A minibinder for a Streptomyces phage tail protein

The surface that the binder covers on this Streptomyces phage tail protein is made largely of beta strands. It offers backbone groups for hydrogen bonding, aromatic and aliphatic side chains for packing, and some acidic residues.

The target sequence, which may be one domain of the protein, is: MDQTAAPAATYRFVCTVNGDSVAFNSASGLEVGYTTKERRDESGQWQVSTGQQEPLTISLRRGEPGSAKGVWAEWIAGAGQGERLKREVTISLLDESGAAPLVTWKVTNALPKEASAHDLDGDGTYEFEKFVLVGEQTTVQFH

The starting binder, 81 residues long, is: EEEEEEEVEVEIDGDEDLDVISRRVRDGDDLTVYLRIYPPGVRVPFRVRLRWTKDDDDPDAEFEIPFQKNGEEQPIRVRFR

Folding the sequences together gives this model.
């Protein structure tokens, strides 16, 4: 009997780059940080408001086997050779059934920082163990 | 160094269904506020961190956090009391 554990229901984070999606088991670093602006108003009172969004580092782990394709390989390989090709990345958290998104983070000007992946069958299909990116801004959408 | 949790009033343009939990951490003159914002029926929060340096008083502070709902910009306004 050759039965593996069935963890497919646990791939709840779908990361999309240029239309190509990879589903991941977990994600971290999706917290959004802001600096603040401090100023005195015309009456001399202190005012504190929202400033620039801080860069964020996002880690995605345990990608679904066979879901990654060429644009991912090209982007990662280019970054390893010193390219700074910034891309928009969307990350969607799916409901427990995997059918519908609950929250989507749209990460602007993202760059790969680290990738640990296996090239399955030598055809450019990847299985990610870990993918780390750095983004400049993130917009969040609830569904 | 002590952590202080307090409720934060959230004013959202056209949407009053969000729950917000806040935690305020003070380290000398540095103040950090962590927000967990829950959409209705969802158990995963949108997490926001606000950090500033204050010298004198705790000012009344009002933040406007960029946010989209149904593809429309609907910023989340957060006030501290």
């Amino acid at each position: 009997m050759d039965q593996t554990a069935a963890p497919a229901a646990t791939y709840r984070f779908v990361c999309t780059v240029n239309g190509d999606s990879v589903a991941f088991n977990s994600a971290s670093g999706l917290e959004v940080g802001y600096t603040t602006k401090e100023r005195r108003d015309e009456s001399g009172q202190w005012q504190v408001s929202t400033g620039q969004q801080e860069p964020l580092t996002i880690s995605l782990r345990r990608g679904e086997p066979g879901s990654a394709k060429g644009v991912w390989a090209e982007w990662i390989a280019g970054a390893g050779q010193g390219e700074r090709l910034k891309r928009e990345v969307t990350i969607s958290l799916l409901d427990e059934s995997g059918a519908a998104p609950l929250v989507t983070w749209k990460v602007t000007n993202a760059l790969p920082k680290e990738a640990s992946a296996h090239d399955l069958d030598g055809d450019g299909t990847y299985e990610f163990e870990k993918f780390v990116l750095v983004g400049e801004q993130t917009t969040v959408q609830f569904h | 160094e002590e952590e202080e949790e307090e409720e934060v009033e959230v004013e959202i343009d056209g949407d009053e269904d969000l729950d917000v939990i806040s935690r305020r951490v003070r380290d000398g003159d540095d103040l950090t506020v962590y927000l967990r914002i829950y959409p209705p029926g969802v158990r995963v929060p949108f997490r926001v961190r606000l950090r500033w340096t204050k010298d004198d008083d705790d000012p009344d502070a009002e933040f406007e956090i960029p946010f989209q709902k149904n593809g429309e910009e609907q910023p989340i306004r957060v006030r501290f009391r």

Binder strand 4 pairs with the target backbone at V32 and Y34, and binder strand 5 pairs with it at V140. Each candidate is compared with the parent sequence, the best design up to that point. Nothing here is measured in an experiment: structures and binding effects alike are computational predictions.

The first candidate changes F to L at position 46 of the binder, which is expected to lower affinity for the target. F46 sits in strand 4 and rests against the target's V32, V140 and F142. Leucine is also hydrophobic, but it is smaller and probably cannot span these residues as the ring does. The variant has no reliably modelled binding position, and the parent sequence stays.

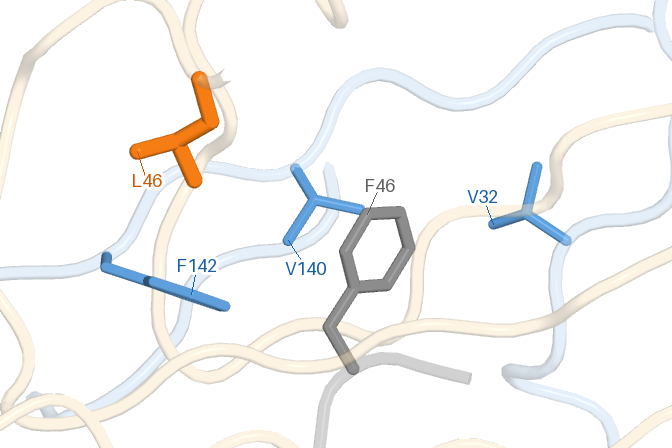
F to L at position 46, overlaid on the earlier pose near target V32, V140 and F142, with the old side chain gray, the new one orange and target residues blue. In every panel, a dashed line is a polar contact in that particular model; the text goes by what most predictions agree on, which may be fewer bonds.

Changing R to L at position 49, in the same strand, is a step backward in predicted binding. R49 hydrogen bonds through its backbone to target V32 and Y34, lies against G33 and forms a salt bridge with E54. Leucine has no charge to offer that glutamate, a likely reason why the variant finds no dependable placement.

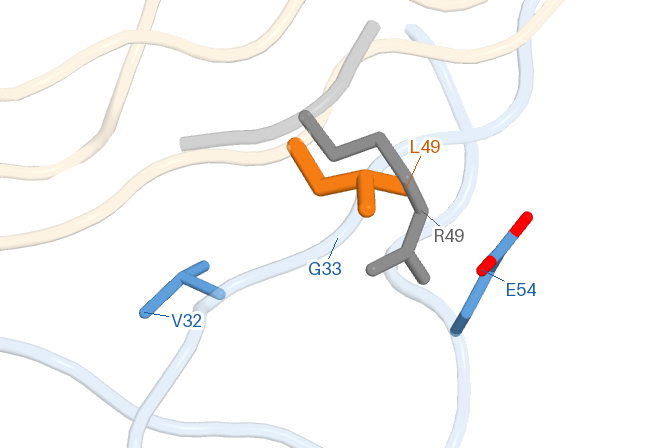
R to L at position 49, with target V32, G33 and E54.

With V to F at position 42, computed affinity improves greatly over the parent sequence. The valine, in a binder loop, makes no lasting contact, whereas phenylalanine reaches target F142. Elsewhere, binder V44 gains contact with target V103, and the binder's own Y34 with target E31. The larger ring appears to cover hydrophobic surface that valine leaves open. This candidate becomes the parent sequence.

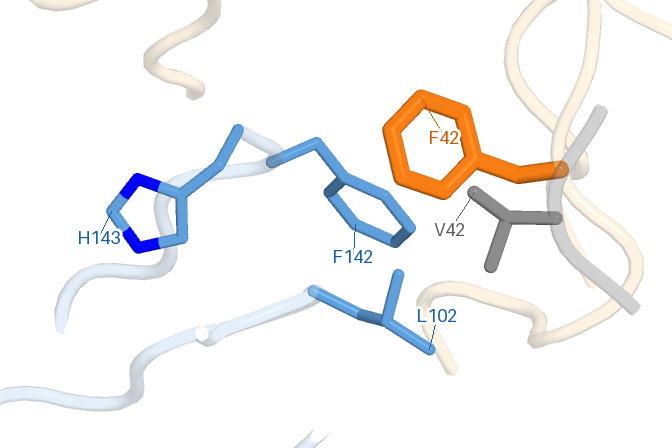
V to F at position 42, with target L102, F142 and H143.

On this new parent, F to L at position 46 sharply diminishes predicted binding. The ring normally lies against target V32, V140 and F142, and with leucine the complex is again uncertain. The added phenylalanine at position 42 evidently does not substitute for this one.

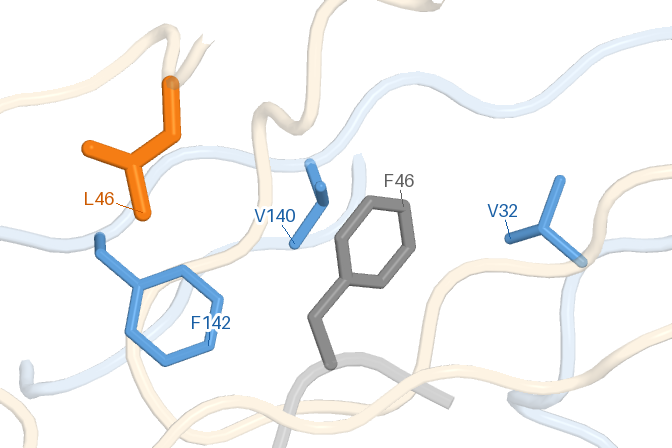
F to L at position 46, overlaid on the earlier pose near target V32, V140 and F142.

The next candidate combines R to K at position 49, T to V at position 53 and K to Q at position 54, and is expected to bind more weakly. In the parent, R49 forms salt bridges with target E31 and E54. Lysine keeps the backbone bonds and the packing against E31, but loses those salt bridges and the contact with G33. V53 gives up threonine's faint contact with target E38, while Q54 grazes it much as lysine does. Binder F67 also loses contact with target V140. The missing salt bridges are a plausible cause, though the combination cannot establish it.

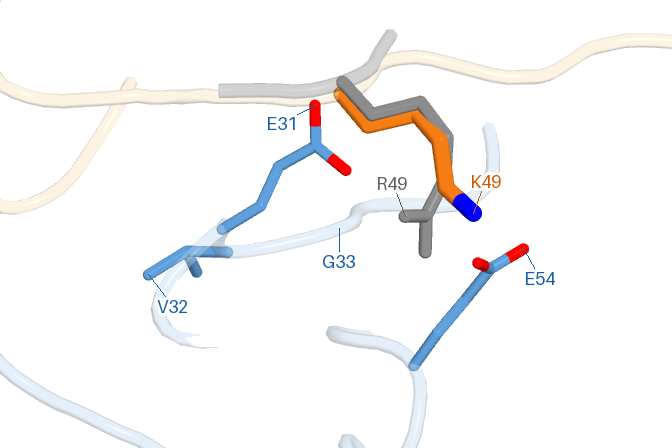
R to K at position 49, with target E31, V32, G33 and E54.

Alone, R to K at position 49 is a large step backward in modelled binding, and the variant cannot be placed with confidence. Positive charge therefore seems insufficient. Arginine's longer reach and broad guanidinium group may be what lets it engage both E31 and E54 on the target. The contacts do not explain why lysine fares less badly in the preceding combination.

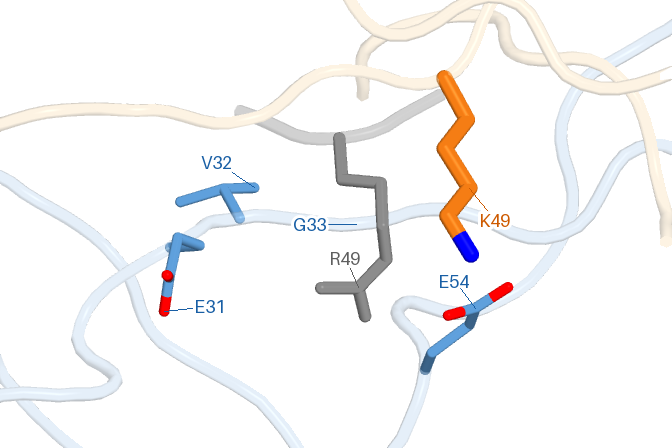
R to K at position 49 as a single mutation, with target E31, V32, G33 and E54.

With F to A at position 63, E to P at position 64 and P to H at position 66, computed affinity declines steeply. In the parent's strand 5, F63 lies against target T36, E64 brushes T50 and P66 rests on Y34. Alanine removes a ring, proline removes a backbone hydrogen bond donor, and histidine replaces a rigid nonpolar residue with a polar one. Any of these could contribute to the loss of a well-defined complex.

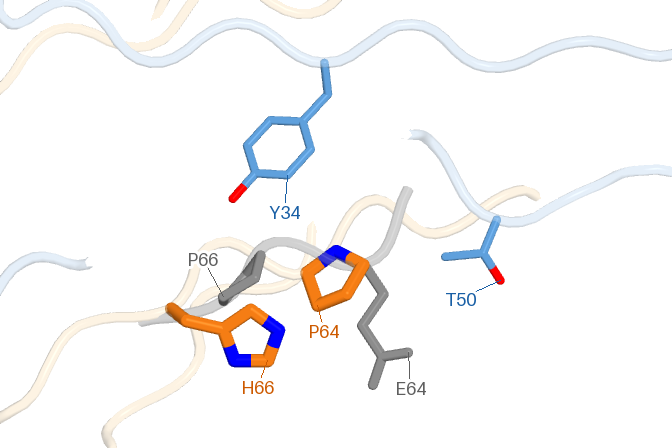
P to H at position 66 and E to P at position 64, with target Y34 and T50.

The single mutation E to R at position 64 also strongly diminishes predicted binding, leaving no dependable arrangement of the two chains. The glutamate only skims target T50, so its contacts do not account for the result. The reversal of charge may matter, as may an effect on the binder's own fold.

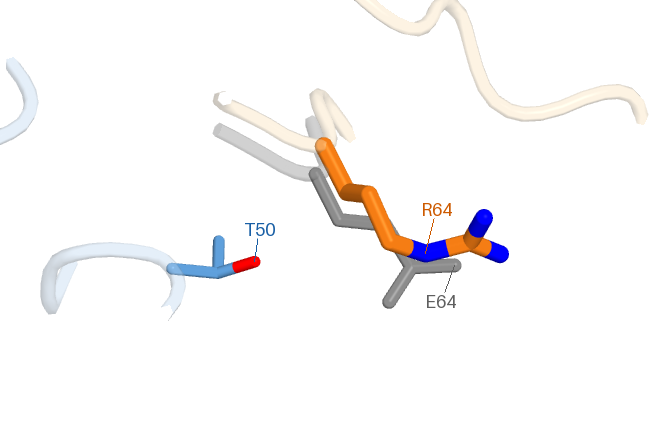
E to R at position 64, with target T50.

Changing I to Y at position 65 is expected to lower affinity substantially. I65, in strand 5, sits against target Y34, which binder V48 and L50 also contact. Its branched side chain suits a strand, and a longer ring with a hydroxyl group may not fit the shared space. The variant's position is too uncertain to confirm a clash.

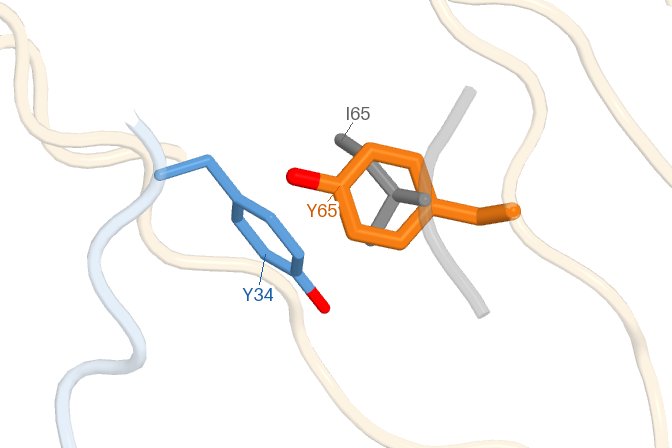
I to Y at position 65, overlaid on the earlier pose near target Y34.

Together, R to V at position 49, Q to G at position 68 and G to M at position 71 are a major setback for predicted binding. Valine cannot reproduce the salt bridges from R49 to target E31 and E54. Q68 lies against target Q141 and bonds through its backbone to V140 and F142, a pairing that flexible glycine could loosen. G71, in a loop, has only marginal contact with Q141. No clear complex emerges, and although the result agrees with the other replacements of R49, the effects cannot be separated.

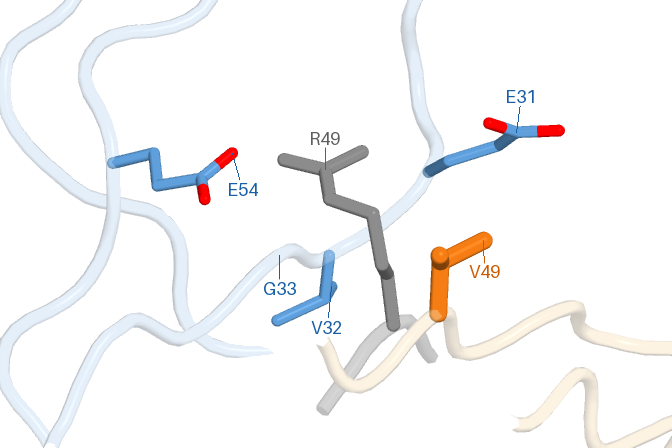
R to V at position 49, with target E31, V32, G33 and E54.

For a candidate with F to L at position 46, D to E at position 57 and P to S at position 59, computed affinity falls far below the parent's, with no settled binding position. Of the two loop residues, D57 has no persistent target contact, while P59 rests on target W46, where polar serine may pack less well. Losing the F46 ring from target V32, V140 and F142 could be sufficient, since that mutation alone is very damaging on this parent.

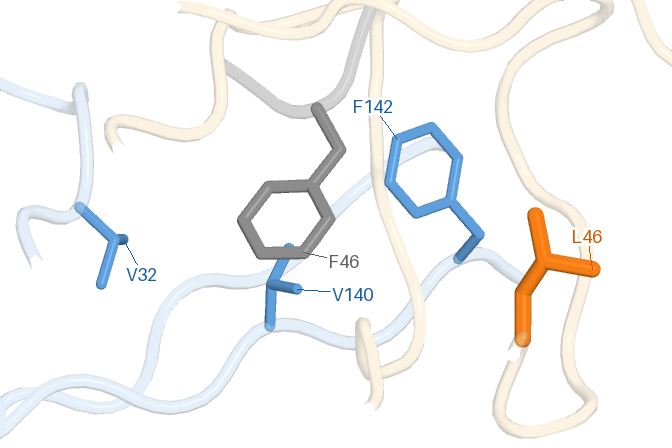
F to L at position 46 in the combined variant, overlaid on the earlier pose near target V32, V140 and F142.

The mutation K to F at position 69, in strand 5, enhances predicted binding. Both lysine and phenylalanine make only slight contact with target F142, so direct packing does not explain the gain. The new contacts lie farther back along the strand, where binder E62 forms a backbone hydrogen bond with target G51 and binder F63 settles against the same glycine. Phenylalanine favors strands and may help this one align. The candidate becomes the parent sequence, carrying F42 and F69.

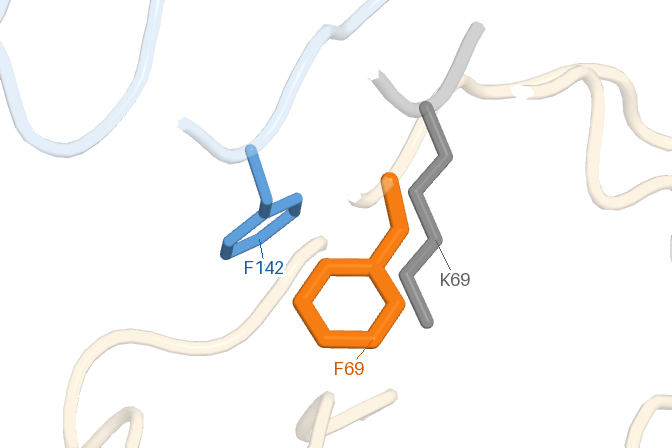
K to F at position 69, with target F142.

Changing R to Y at position 47 is expected to reduce affinity greatly. R47, in strand 4, lies against target E31 and shares a backbone hydrogen bond with V32. Tyrosine removes a flexible, positively charged side chain from beside an acidic residue, which may be why the variant lacks a trustworthy placement.

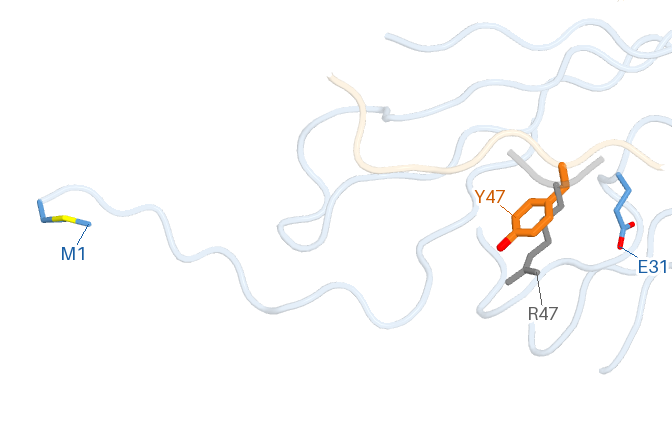
R to Y at position 47, with target M1 and E31.

In predicted binding, D to E at position 55 is neither a gain nor a loss. The aspartate, in a binder loop, sits near the like charge of target E38. Glutamate makes packing contact with E38 but is still negative, so the longer side chain probably changes little in the balance. The parent sequence is unchanged.

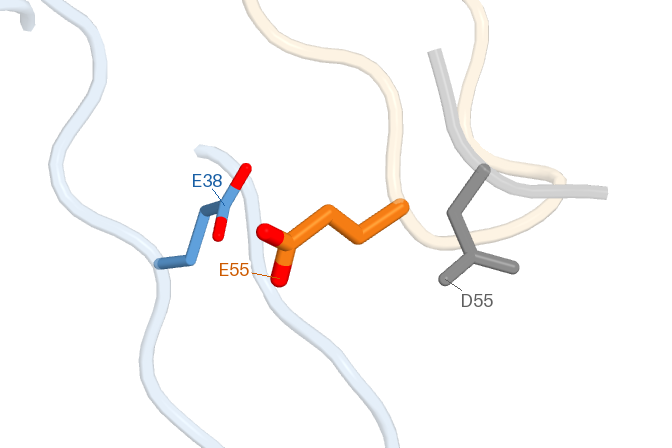
D to E at position 55, with target E38.

With R to I at position 47, computed affinity declines markedly. Isoleucine keeps both the contact with target E31 and the backbone bond to V32. However, binder R49 no longer packs against E31, binder E62 loses its bond to target G51, and binder D55 is no longer close to target E38. Taken with the tyrosine result, this suggests that filling the space is insufficient and that arginine's charge or flexibility matters.

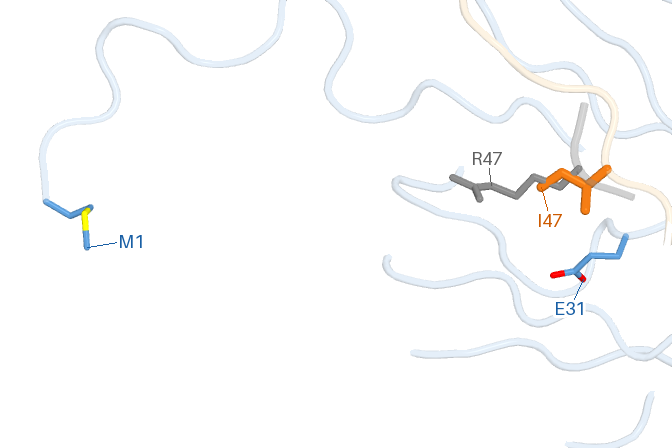
R to I at position 47, with target M1 and E31.

Introduced into the current parent, F to L at position 46 greatly diminishes predicted binding, and the complex is once more poorly defined. Even with F42 and F69 present, the binder appears to depend on this ring lying against target V32, V140 and F142.

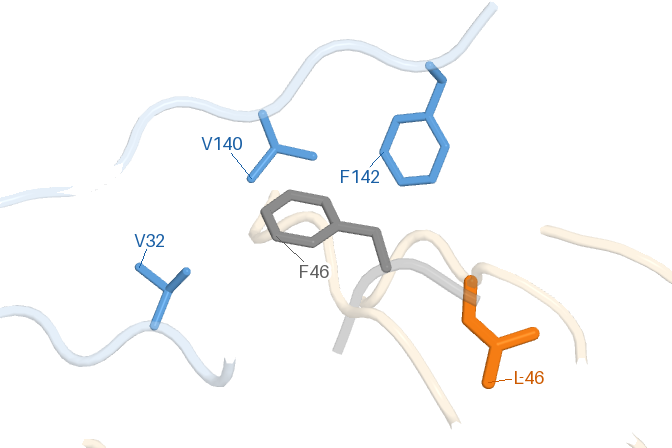
F to L at position 46, with target V32, V140 and F142.

Combining D to E at position 55, E to N at position 64 and Q to T at position 68 is expected to raise affinity. Here E55 has no lasting target contact, and the close approach of like charges at target E38 is gone. N64 grazes target Y34, as the glutamate does in the parent. T68 keeps the backbone bonds to target V140 and F142 and the contact with Q141, and its branched side chain may steady the strand. The mutation at position 55 is neutral alone, so the gain probably involves the others, but neither can be credited individually. All three are carried forward.

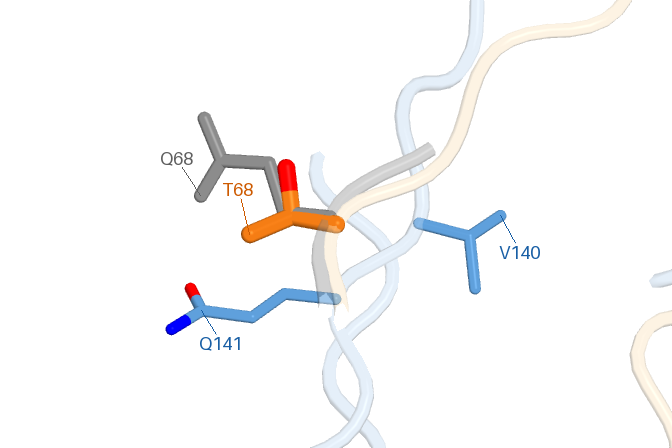
Q to T at position 68, with target V140 and Q141.

This candidate is the best design overall, with a confidently modelled interface and much stronger predicted binding than the start. It differs from the start at F42, E55, N64, T68 and F69, and its sequence is: EEEEEEEVEVEIDGDEDLDVISRRVRDGDDLTVYLRIYPPGFRVPFRVRLRWTKEDDDPDAEFNIPFTFNGEEQPIRVRFR

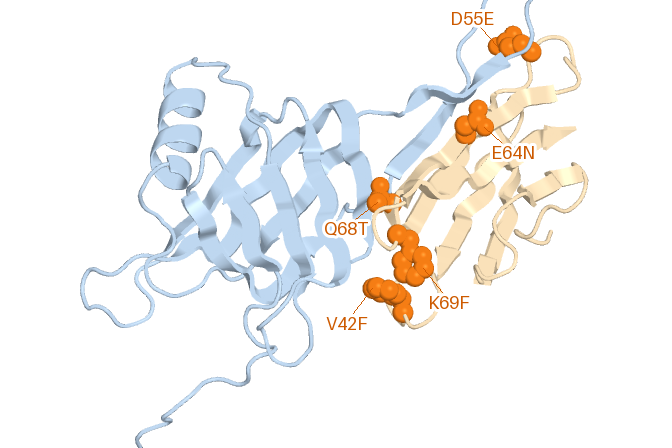
The final complex, with the target pale blue, the binder pale orange and side chains that differ from the start as orange spheres.

Against this target, the predictions favor a binder that pairs backbone with backbone. Binder positions 47, 49 and 51 bond along the target strand from V32 to T36, position 62 bonds to S49 and G51, and positions 68 and 70 bond to the stretch from V140 to F142. Threonine at 68 and phenylalanine at 69 are compatible with this pairing.

The side chains divide by surface. The hydrophobic patch around target F142 favors phenylalanine at binder positions 42 and 46, supported by P39, V44 and F67. Target Y34 is covered by binder V48, L50, F63 and I65. The acidic target residues E31 and E54 favor arginine at binder positions 47 and 49, with R51 also pairing with E54.

The predictions argue against shrinking F46 to leucine, replacing I65 with tyrosine, placing arginine at position 64, or exchanging R47 or R49 for hydrophobic residues. At position 49, even lysine is predicted to be a poor substitute.